# Reshaping a minibinder for an Arm DNA-binding domain

The starting design is a 79-residue minibinder that rests its second and third helices against the target, an Arm DNA-binding domain-containing protein from Bacteroidales.

Target: MATFKAIVLKTEKHLKQDGTTNIKIRIYHNGSTQYIATKHYIEPNLLLNSGNITETAPFAEKLNFDLTNTIQEFRSVVIGLGTKRLSLMSCIEVKDHISAAMEPEYEFIDFVNYSQKIIEKTKKRENI

Starting binder: NYSVKKIKEILKRYKKYFKSEEDYEDAKDFLMDLVRMRALQGKDANVLSKEEMEDLIKFIGKLVKPEGKEEIKKALRSQ

Co-folded model of the target and the binder:
């Protein structure tokens, strides 16, 4: 089963000059870990170990709501795969599936473009 | 099936074998996420399947000190 938790990476490499870092969703599946970046940034100490934003942080209620909704969307995608298919997937394949499910319009456009551009130079990557 | 209540008790009993307080809390968060996934699938949220228990054991294997790994695994499996 795939599981999800909001986290921050605490290394200086990920820390912006204003002291904030990107909030990521940790995906654990089949012995491996992957991360999906959110659009949110926070001072690391304001994200509790539980993955919740401390209530004293600016916009804490809105941010916790947005993170919860994002995680629930990821859970819904994974549940839709079914247990049997999920058990055969790697963590990176689960991450890629979730990412694709968040942008369904590109999948349709890629199909149409593929059907129409058979002579296109292959140096240019088709849309996914 | 494995009782979620008993799993929580075992994790607490073997808390001293976790590498840190953060790792112990991460193990509890992982358990609760498995429970939430079961609830969302309409399954009994008071238990884990054998597959889910083995997922938990695999996850916590990196969170536990080497000298405690076999003790906590044995306790979880022998419920």
């Amino acid at each position: 089963m795939a599981t999800f938790k909001a986290i921050v990476l605490k290394t200086e490499k990920h820390l912006k000059q204003d002291g904030t870092t990107n909030i990521k969703i940790r995906i654990y599946h089949n012995g491996s870990t992957q991360y999906i970046a959110t659009k949110h940034y926070i001072e690391p100490n304001l994200l509790l170990n539980s993955g919740n934003i401390t209530e004293t942080a600016p916009f804490a209620e809105k941010l916790n709501f947005d993170l919860t909704n994002t995680i629930q969307e990821f859970r819904s995608v994974v549940i839709g795969l079914g247990t049997k298919r999920l058990s055969l997937m790697s963590c990176i394949e689960v991450k890629d599936h979730i990412s694709a499910a968040m942008e369904p319009e590109y999948e349709f456009i890629d199909f149409v473009n593929y059907s129409q551009k058979i002579i296109e130079k292959t140096k240019k990557r088709e849309n996914i | 099936n494995y009782s979620v209540k008993k799993i929580k008790e075992i994790l607490k009993r073997y808390k001293k074998y976790f590498k840190s307080e953060e790792d112990y809390e991460d193990a509890k968060d992982f358990l609760m996420d498995l429970v939430r996934m079961r609830a969302l699938q309409g399954k009994d949220a008071n238990v884990l399947s054998k597959e889910e228990m083995e997922d938990l054991i695999k996850f916590i294997g990196k969170l536990v000190k080497p000298e405690g790994k076999e003790e906590i695994k044995k306790a979880l499996r022998s419920q």

On helix 2, the binder's Glu22, Asp26, Asp29 and Asp33 form salt bridges with the target's Lys10, Lys5, Arg26 and Arg75. Further along, binder Met37, Leu40 and Gln41 lie against the target helix bearing Ile79. From helix 3, binder Phe59 packs against target Arg26 and Tyr28.

All complexes here are computer models, and all binding outcomes are predictions drawn from them, not measurements. Each step makes substitutions in the baseline, the best binder so far.

## Step 1

Problem: In what direction, if any, would Gln41→Met move predicted binding?

Solution: Upward. On helix 2, glutamine packs only against target Ile79, whereas methionine also reaches target Met1, Gly82 and Thr83. A long, flexible, nonpolar side chain probably suits this largely hydrophobic patch better than an amide. Met41 joins the baseline.

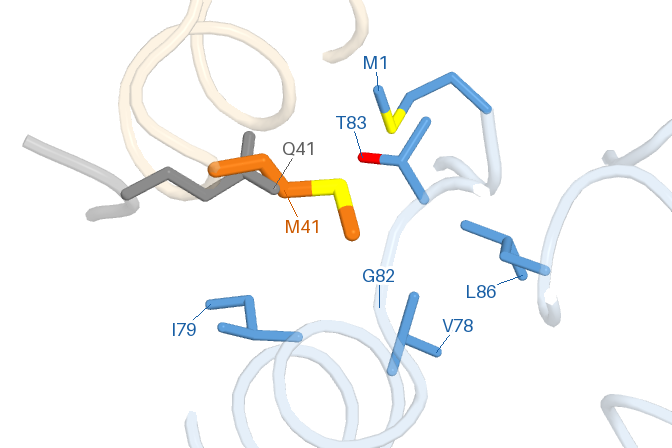
Gln41→Met near target Met1, Ile79, Gly82 and Thr83, with the old side chain gray, the new one orange and target residues blue. Here and below, any dashes link polar atoms that lie close in one sampled model; only those that persist from model to model count as bonds in the text.

## Step 2

Problem: If the binder carried Asp26→Glu, Arg36→Lys and Met41→Glu, would its predicted binding get stronger?

Solution: No, it would weaken sharply, with no reliable placement on the target. The first two substitutions keep their charges, while the third puts an acid at methionine's hydrophobic patch. That is a plausible cause, though it is not tested alone.

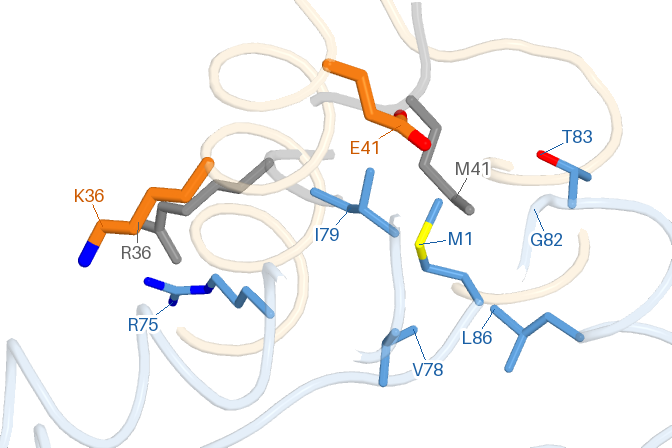
Met41→Glu and Arg36→Lys near target Met1, Arg75 and Ile79.

## Step 3

Problem: Does Met53→Leu improve predicted binding?

Solution: No, it is roughly neutral. Neither side chain at this helix 3 position keeps steady contact with the target, which probably explains the indifference. The baseline keeps Met53.

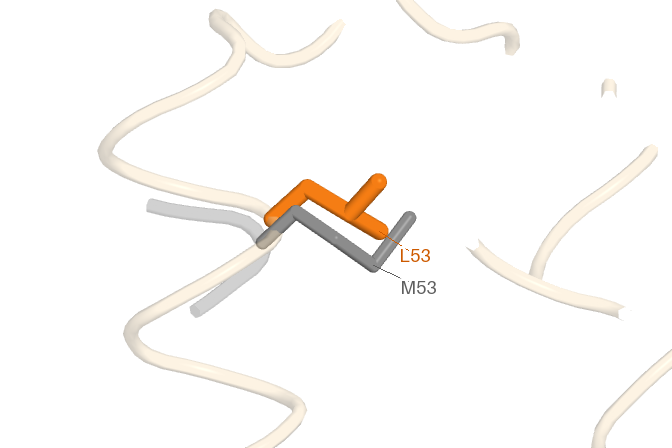
Met53→Leu, with no target residue close enough to draw.

## Step 4

Problem: Does the Arg36→Val variant hold the modeled target more tightly?

Solution: Seemingly not; its grip loosens. Binder Arg36 sits near the like-charged target Arg75, which valine only grazes. Removing that apparent repulsion brings no benefit, and the binder's Met41 and Lys58 lose contact with target Gly82 and Gly31, respectively. Arg36 stays.

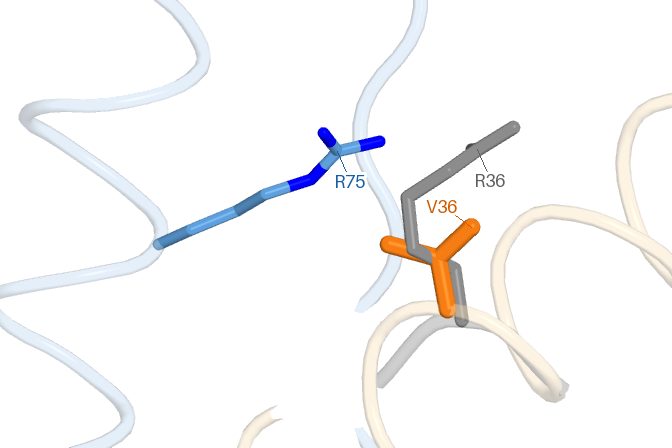
Arg36→Val beside target Arg75.

## Step 5

Problem: Which way would Asp33→Leu, Met37→Asp and Lys58→Leu move predicted binding?

Solution: Steeply downward, leaving no dependable binding pose. Leucine cannot reproduce binder Asp33's salt bridge to target Arg75 or its hydrogen bond to the target Phe4 backbone. Aspartate brings charge to where binder Met37 nestles among target Met1, Phe4, Arg75 and Val78. Either mismatch could be responsible.

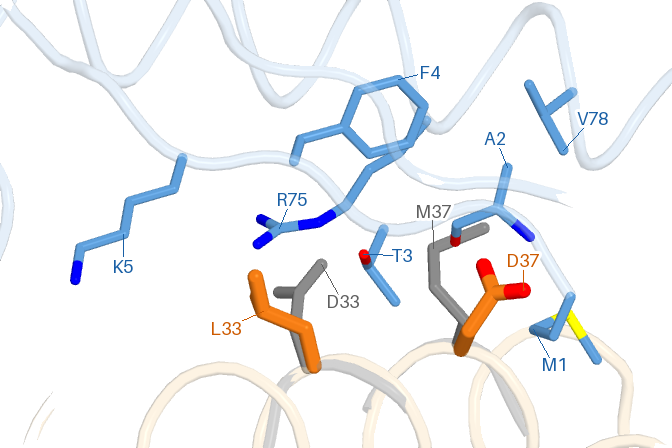
Met37→Asp and Asp33→Leu overlaid on the earlier pose, near target Met1, Phe4, Arg75 and Val78.

## Step 6

Problem: If the binder carried Arg36→Asp, would its predicted binding get stronger?

Solution: No, it would weaken greatly, even though aspartate forms a salt bridge with target Arg75. Other contacts shift: binder Met37 trades target Phe4 for Ile79, and binder Phe59 loses its backbone hydrogen bond to target Tyr28. As with valine, replacing the arginine may disturb the wider fit.

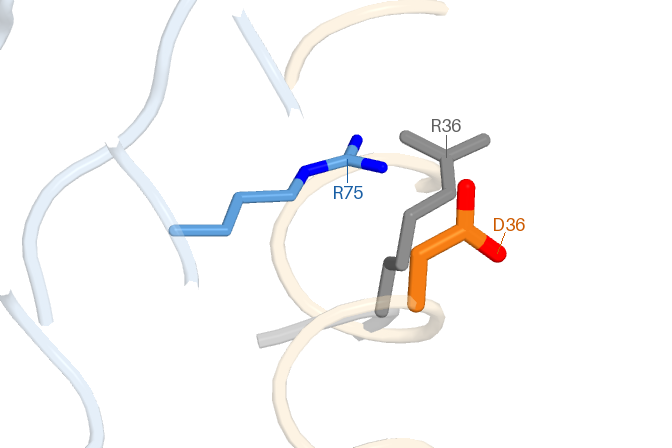
Arg36→Asp beside target Arg75.

## Step 7

Problem: Does Asp29→Asn improve predicted binding?

Solution: No, it makes binding much worse. Aspartate on helix 2 forms a salt bridge with target Lys5; asparagine loses it and rests against target Ser50. Since the two side chains are nearly the same size, the negative charge is probably what matters.

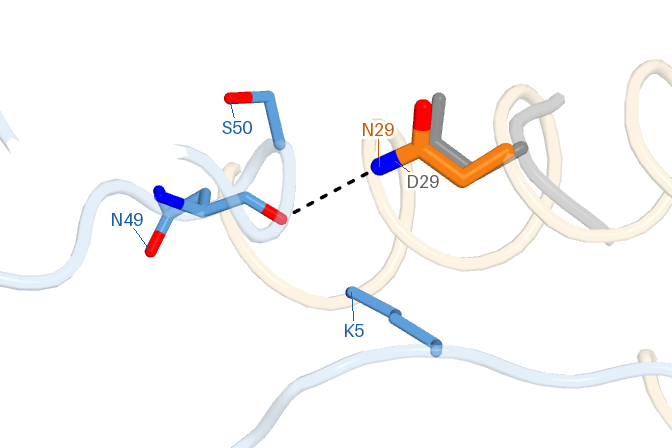
Asp29→Asn near target Lys5, Asn49 and Ser50.

## Step 8

Problem: Does the variant with Met37→Arg, Arg38→Val and Lys43→Arg hold the modeled target more tightly?

Solution: Seemingly not; its grip loosens drastically, and its placement is uncertain. In the baseline, binder Arg38 only brushes target Met1, and the binder's loop residue Lys43 leans on target Thr83. The likelier culprit is Met37→Arg, which brings positive charge into a mostly nonpolar site beside target Arg75.

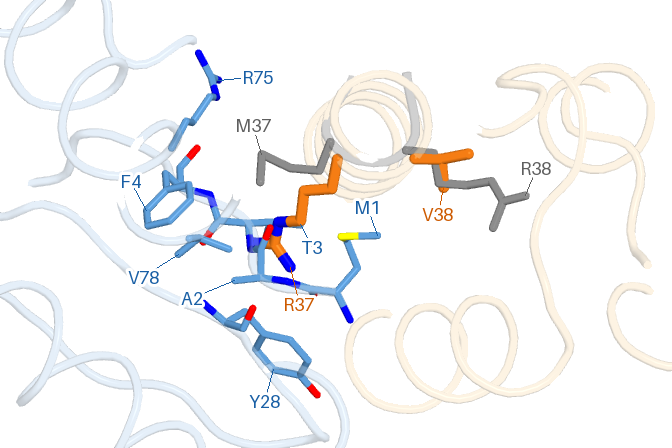
Met37→Arg and Arg38→Val overlaid on the earlier pose, near target Met1, Phe4, Arg75 and Val78.

## Step 9

Problem: In what direction would Asp33→Gln, Met37→Trp and Phe59→Val move predicted binding?

Solution: Far downward, with no convincing docked arrangement. Glutamine lacks the charge to pair with target Arg75, tryptophan may overfill methionine's site, and valine removes the ring lying against target Arg26 and Tyr28. Their separate effects are unknown.

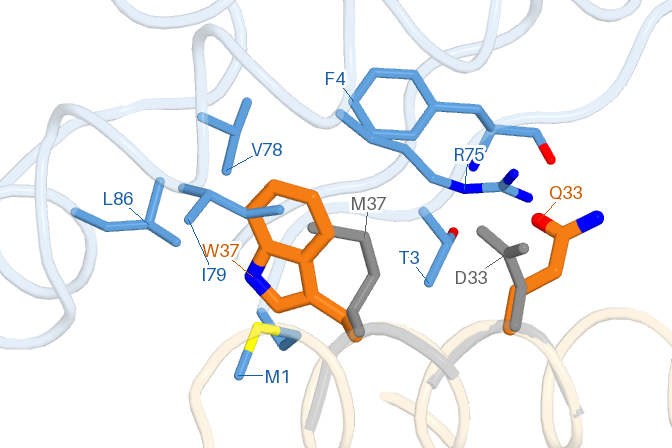
Met37→Trp and Asp33→Gln overlaid on the earlier pose, near target Thr3, Phe4, Arg75 and Val78.

## Step 10

Problem: If the binder carried Asp29→Gln, Met41→Gln and Phe59→Asp, would its predicted binding get stronger?

Solution: No, it would weaken severely, without a trustworthy pose. The variant gives up the acid facing target Lys5, undoes step 1 and replaces an aromatic packing surface with a small charged group. All three may contribute.

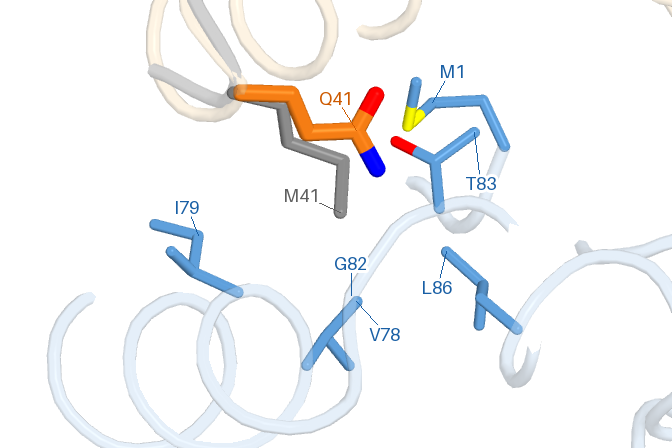
Met41→Gln overlaid on the earlier pose, near target Met1, Ile79 and Thr83.

## Step 11

Problem: Do Leu40→Gln, Lys58→Arg and Phe59→Tyr improve predicted binding?

Solution: No, they make it much worse. The binder's new Gln40 and Tyr59 gain hydrogen bonds to target Gln72 and Arg26, respectively, and its Arg58 still touches target Gly31. However, binder Asp26 loses its salt bridge to target Arg26, and binder Asp29 its bridge to target Lys5. The new bonds apparently cannot compensate.

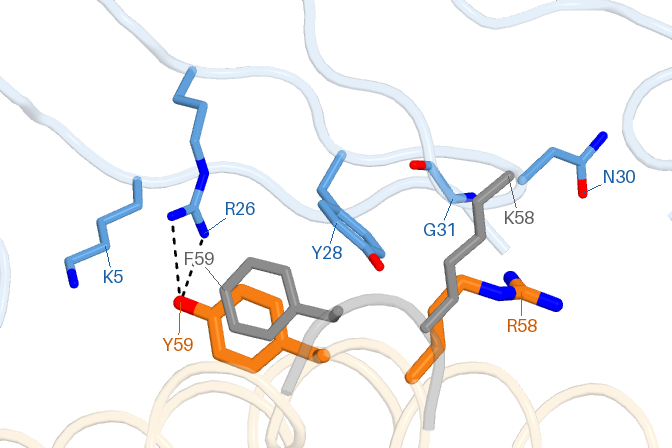
Phe59→Tyr and Lys58→Arg near target Arg26, Tyr28 and Gly31.

## Step 12

Problem: Does the variant with Arg38→Lys, Glu52→Arg and Lys58→Arg hold the modeled target more tightly?

Solution: Seemingly not; its grip loosens greatly. Binder Lys38 has no steady contact, while the new arginines on helix 3 still touch target Met1 and Gly31. The surrounding contacts shift as in step 6. The charge reversal at binder position 52 may matter, but the contacts do not clearly explain so large a drop.

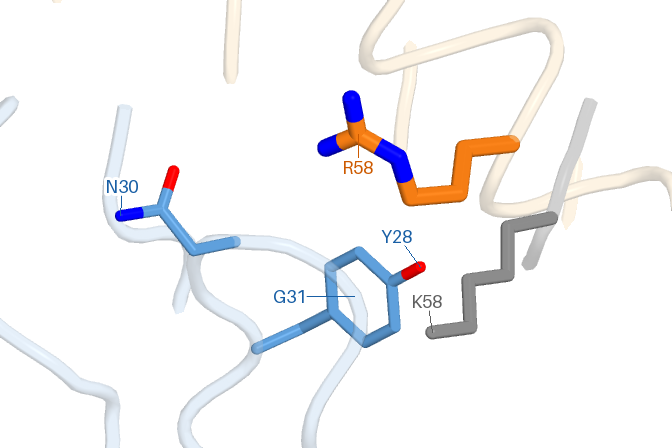
Lys58→Arg near target Tyr28, Asn30 and Gly31.

## Step 13

Problem: Which way would Met41→Val move predicted binding?

Solution: Sharply downward. Valine keeps target Ile79 but loses target Met1, Gly82 and Thr83, and binder Met37 slips off target Phe4 and Val78. Together with step 1, this suggests that the position needs reach as well as nonpolar character.

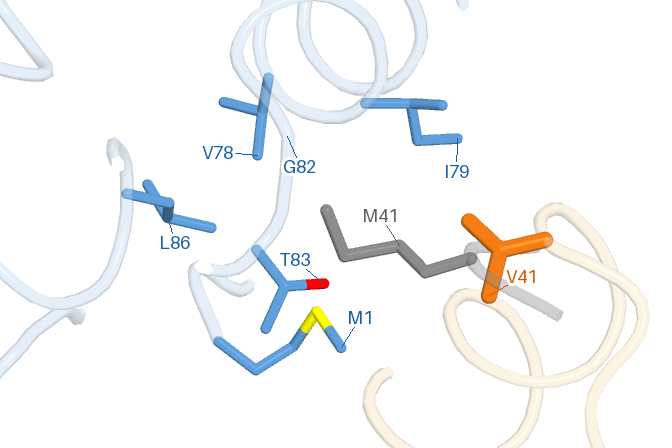
Met41→Val near target Met1, Ile79, Gly82 and Thr83.

## Step 14

Problem: If the binder carried Asp33→Glu, Val35→Ala and Glu52→Asp, would its predicted binding get stronger?

Solution: Yes, it would. Binder Glu33 keeps the salt bridge to target Arg75 and the hydrogen bond to the target Phe4 backbone, and now also packs against Phe4. Binder Asp52 hydrogen-bonds to the backbone of target Met1, where glutamate simply packed. Binder position 35 has no steady contact either way. Adjusting the acids' lengths may improve the fit, though no single substitution can be credited. All three enter the baseline.

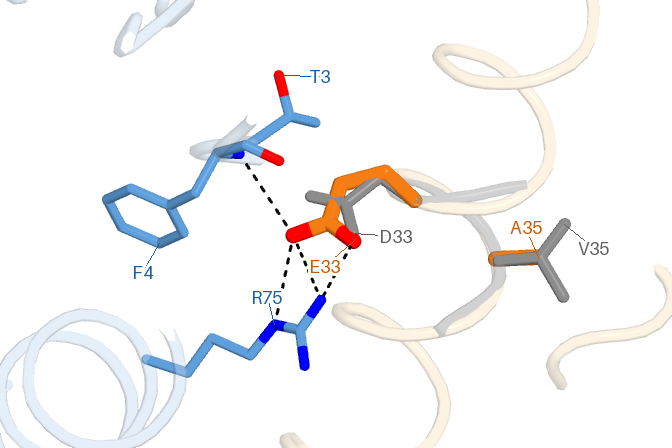
Asp33→Glu and Val35→Ala near target Thr3, Phe4 and Arg75.

## Step 15

Problem: Do Phe30→Thr, Leu34→Phe and Val47→Ser improve predicted binding?

Solution: Yes. Binder Thr30 gives up packing against target Thr3 and Tyr28 and hydrogen-bonds to target Arg26. One helical turn away, binder Phe34 covers target Met1, Thr3 and Tyr28, where leucine reached only Thr3. Binder Asp55 also gains hydrogen bonds to target Tyr28, while the binder's loop position 47 stays clear of the target. The ring in effect relocates, perhaps making room for polar contacts. The trio is carried forward.

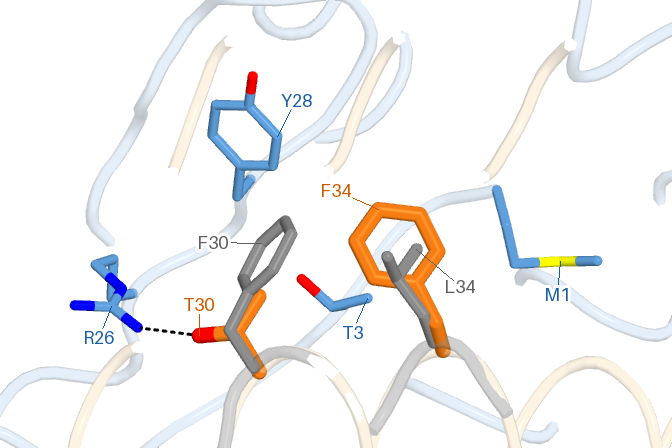
Leu34→Phe and Phe30→Thr near target Met1, Thr3, Arg26 and Tyr28.

## Step 16

Problem: Does the variant with Asp29→Thr, Lys43→Leu and Asp55→Phe hold the modeled target more tightly?

Solution: Seemingly not; its grip loosens greatly. Binder Thr29 loses the salt bridge to target Lys5, echoing step 7. Binder Phe55 packs against target Tyr28 but forfeits aspartate's hydrogen bonds to it and to the backbone of target Asn30 and Gly31. Binder Leu43 still touches target Thr83, so the polar losses are the likelier explanation.

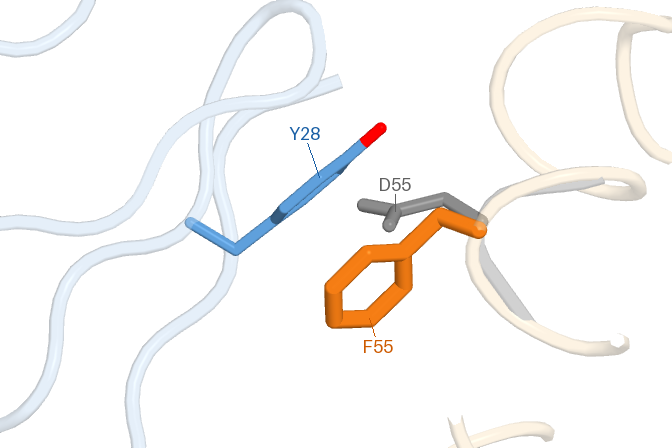
Asp55→Phe beside target Tyr28, with the old binder overlaid on the new pose.

## Step 17

Problem: In what direction would Glu33→Gln, Leu40→Ile and Phe59→Met move predicted binding?

Solution: Steeply downward, with no reliable pose. Glutamine keeps glutamate's length but cannot form its salt bridge to target Arg75. Isoleucine changes the shape facing target Arg75 and Ile79, and methionine removes the ring against target Tyr28. Charge and shape change together, so the cause remains open.

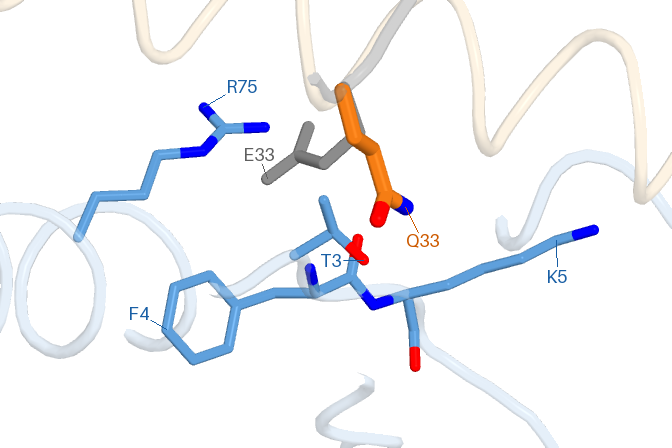
Glu33→Gln overlaid on the earlier pose, near target Thr3, Phe4 and Arg75.

## Step 18

Problem: If the binder carried Phe34→Met, Glu51→Ile and Lys62→Pro, would its predicted binding get stronger?

Solution: No, it would stay about the same. Binder Met34 retains only target Thr3, Ile51 loses a glancing touch on target Ser87, and Pro62 loses a hydrogen bond to the target Gly31 backbone. Binder Met41 gains target Gly82 and Leu86, perhaps offsetting this, though the contacts do not fully explain the tie. The baseline stands.

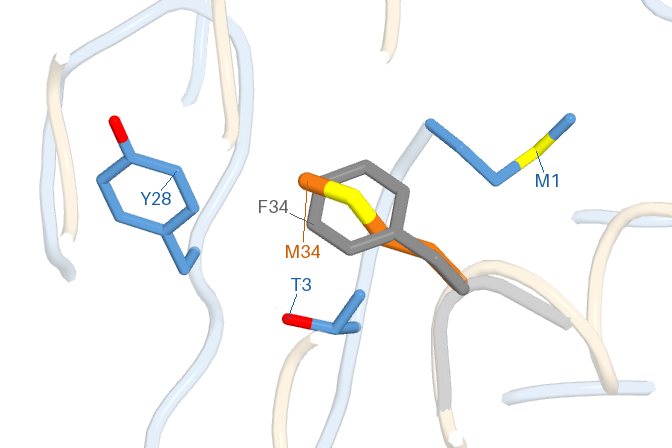
Phe34→Met near target Met1, Thr3 and Tyr28.

## What this target wants from a binder

The best design comes from step 15 and carries Phe30→Thr, Asp33→Glu, Leu34→Phe, Val35→Ala, Gln41→Met, Val47→Ser and Glu52→Asp. Its interface is modeled with confidence, and its predicted binding is far better than the starting design's.

Final binder: NYSVKKIKEILKRYKKYFKSEEDYEDAKDTLMEFARMRALMGKDANSLSKEDMEDLIKFIGKLVKPEGKEEIKKALRSQ

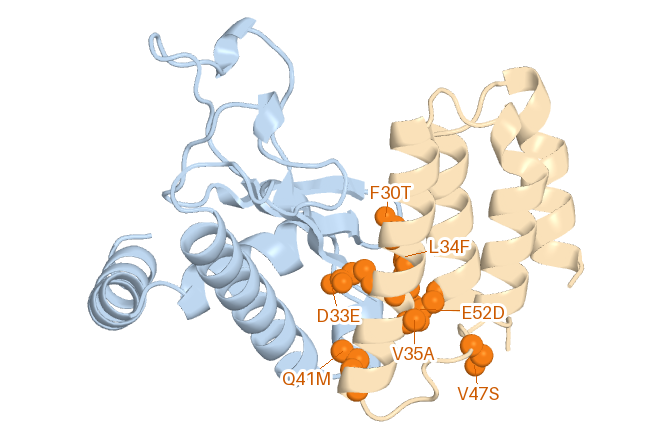
The final complex, with the target pale blue, the binder pale orange and the side chains that differ from the start as orange spheres.

The predictions favor a row of acids at binder positions 22, 26, 29 and 33, facing the target's Lys10, Lys5, Arg26 and Arg75. The evidence is clearest for Asp29. Beside them, they favor flexible nonpolar side chains, with binder Met37 and Met41 flanking Leu40 over target Met1, Val78 and Ile79. Length appears essential at binder position 41.

Around target Arg26 and Tyr28, the favored binder combines the rings of Phe34 and Phe59 with hydrogen bonds from Thr30 and Asp55, while its Asp52 bonds to the target Met1 backbone. These preferences rest on combined substitutions, and binder position 34 appears to tolerate methionine too.

The predictions argue against neutralizing the binder's acids, putting charge at its positions 37 or 41, or replacing its Arg36 merely because it sits near a like charge. A new salt bridge or hydrogen bond can still leave predicted binding worse when the rest of the interface shifts.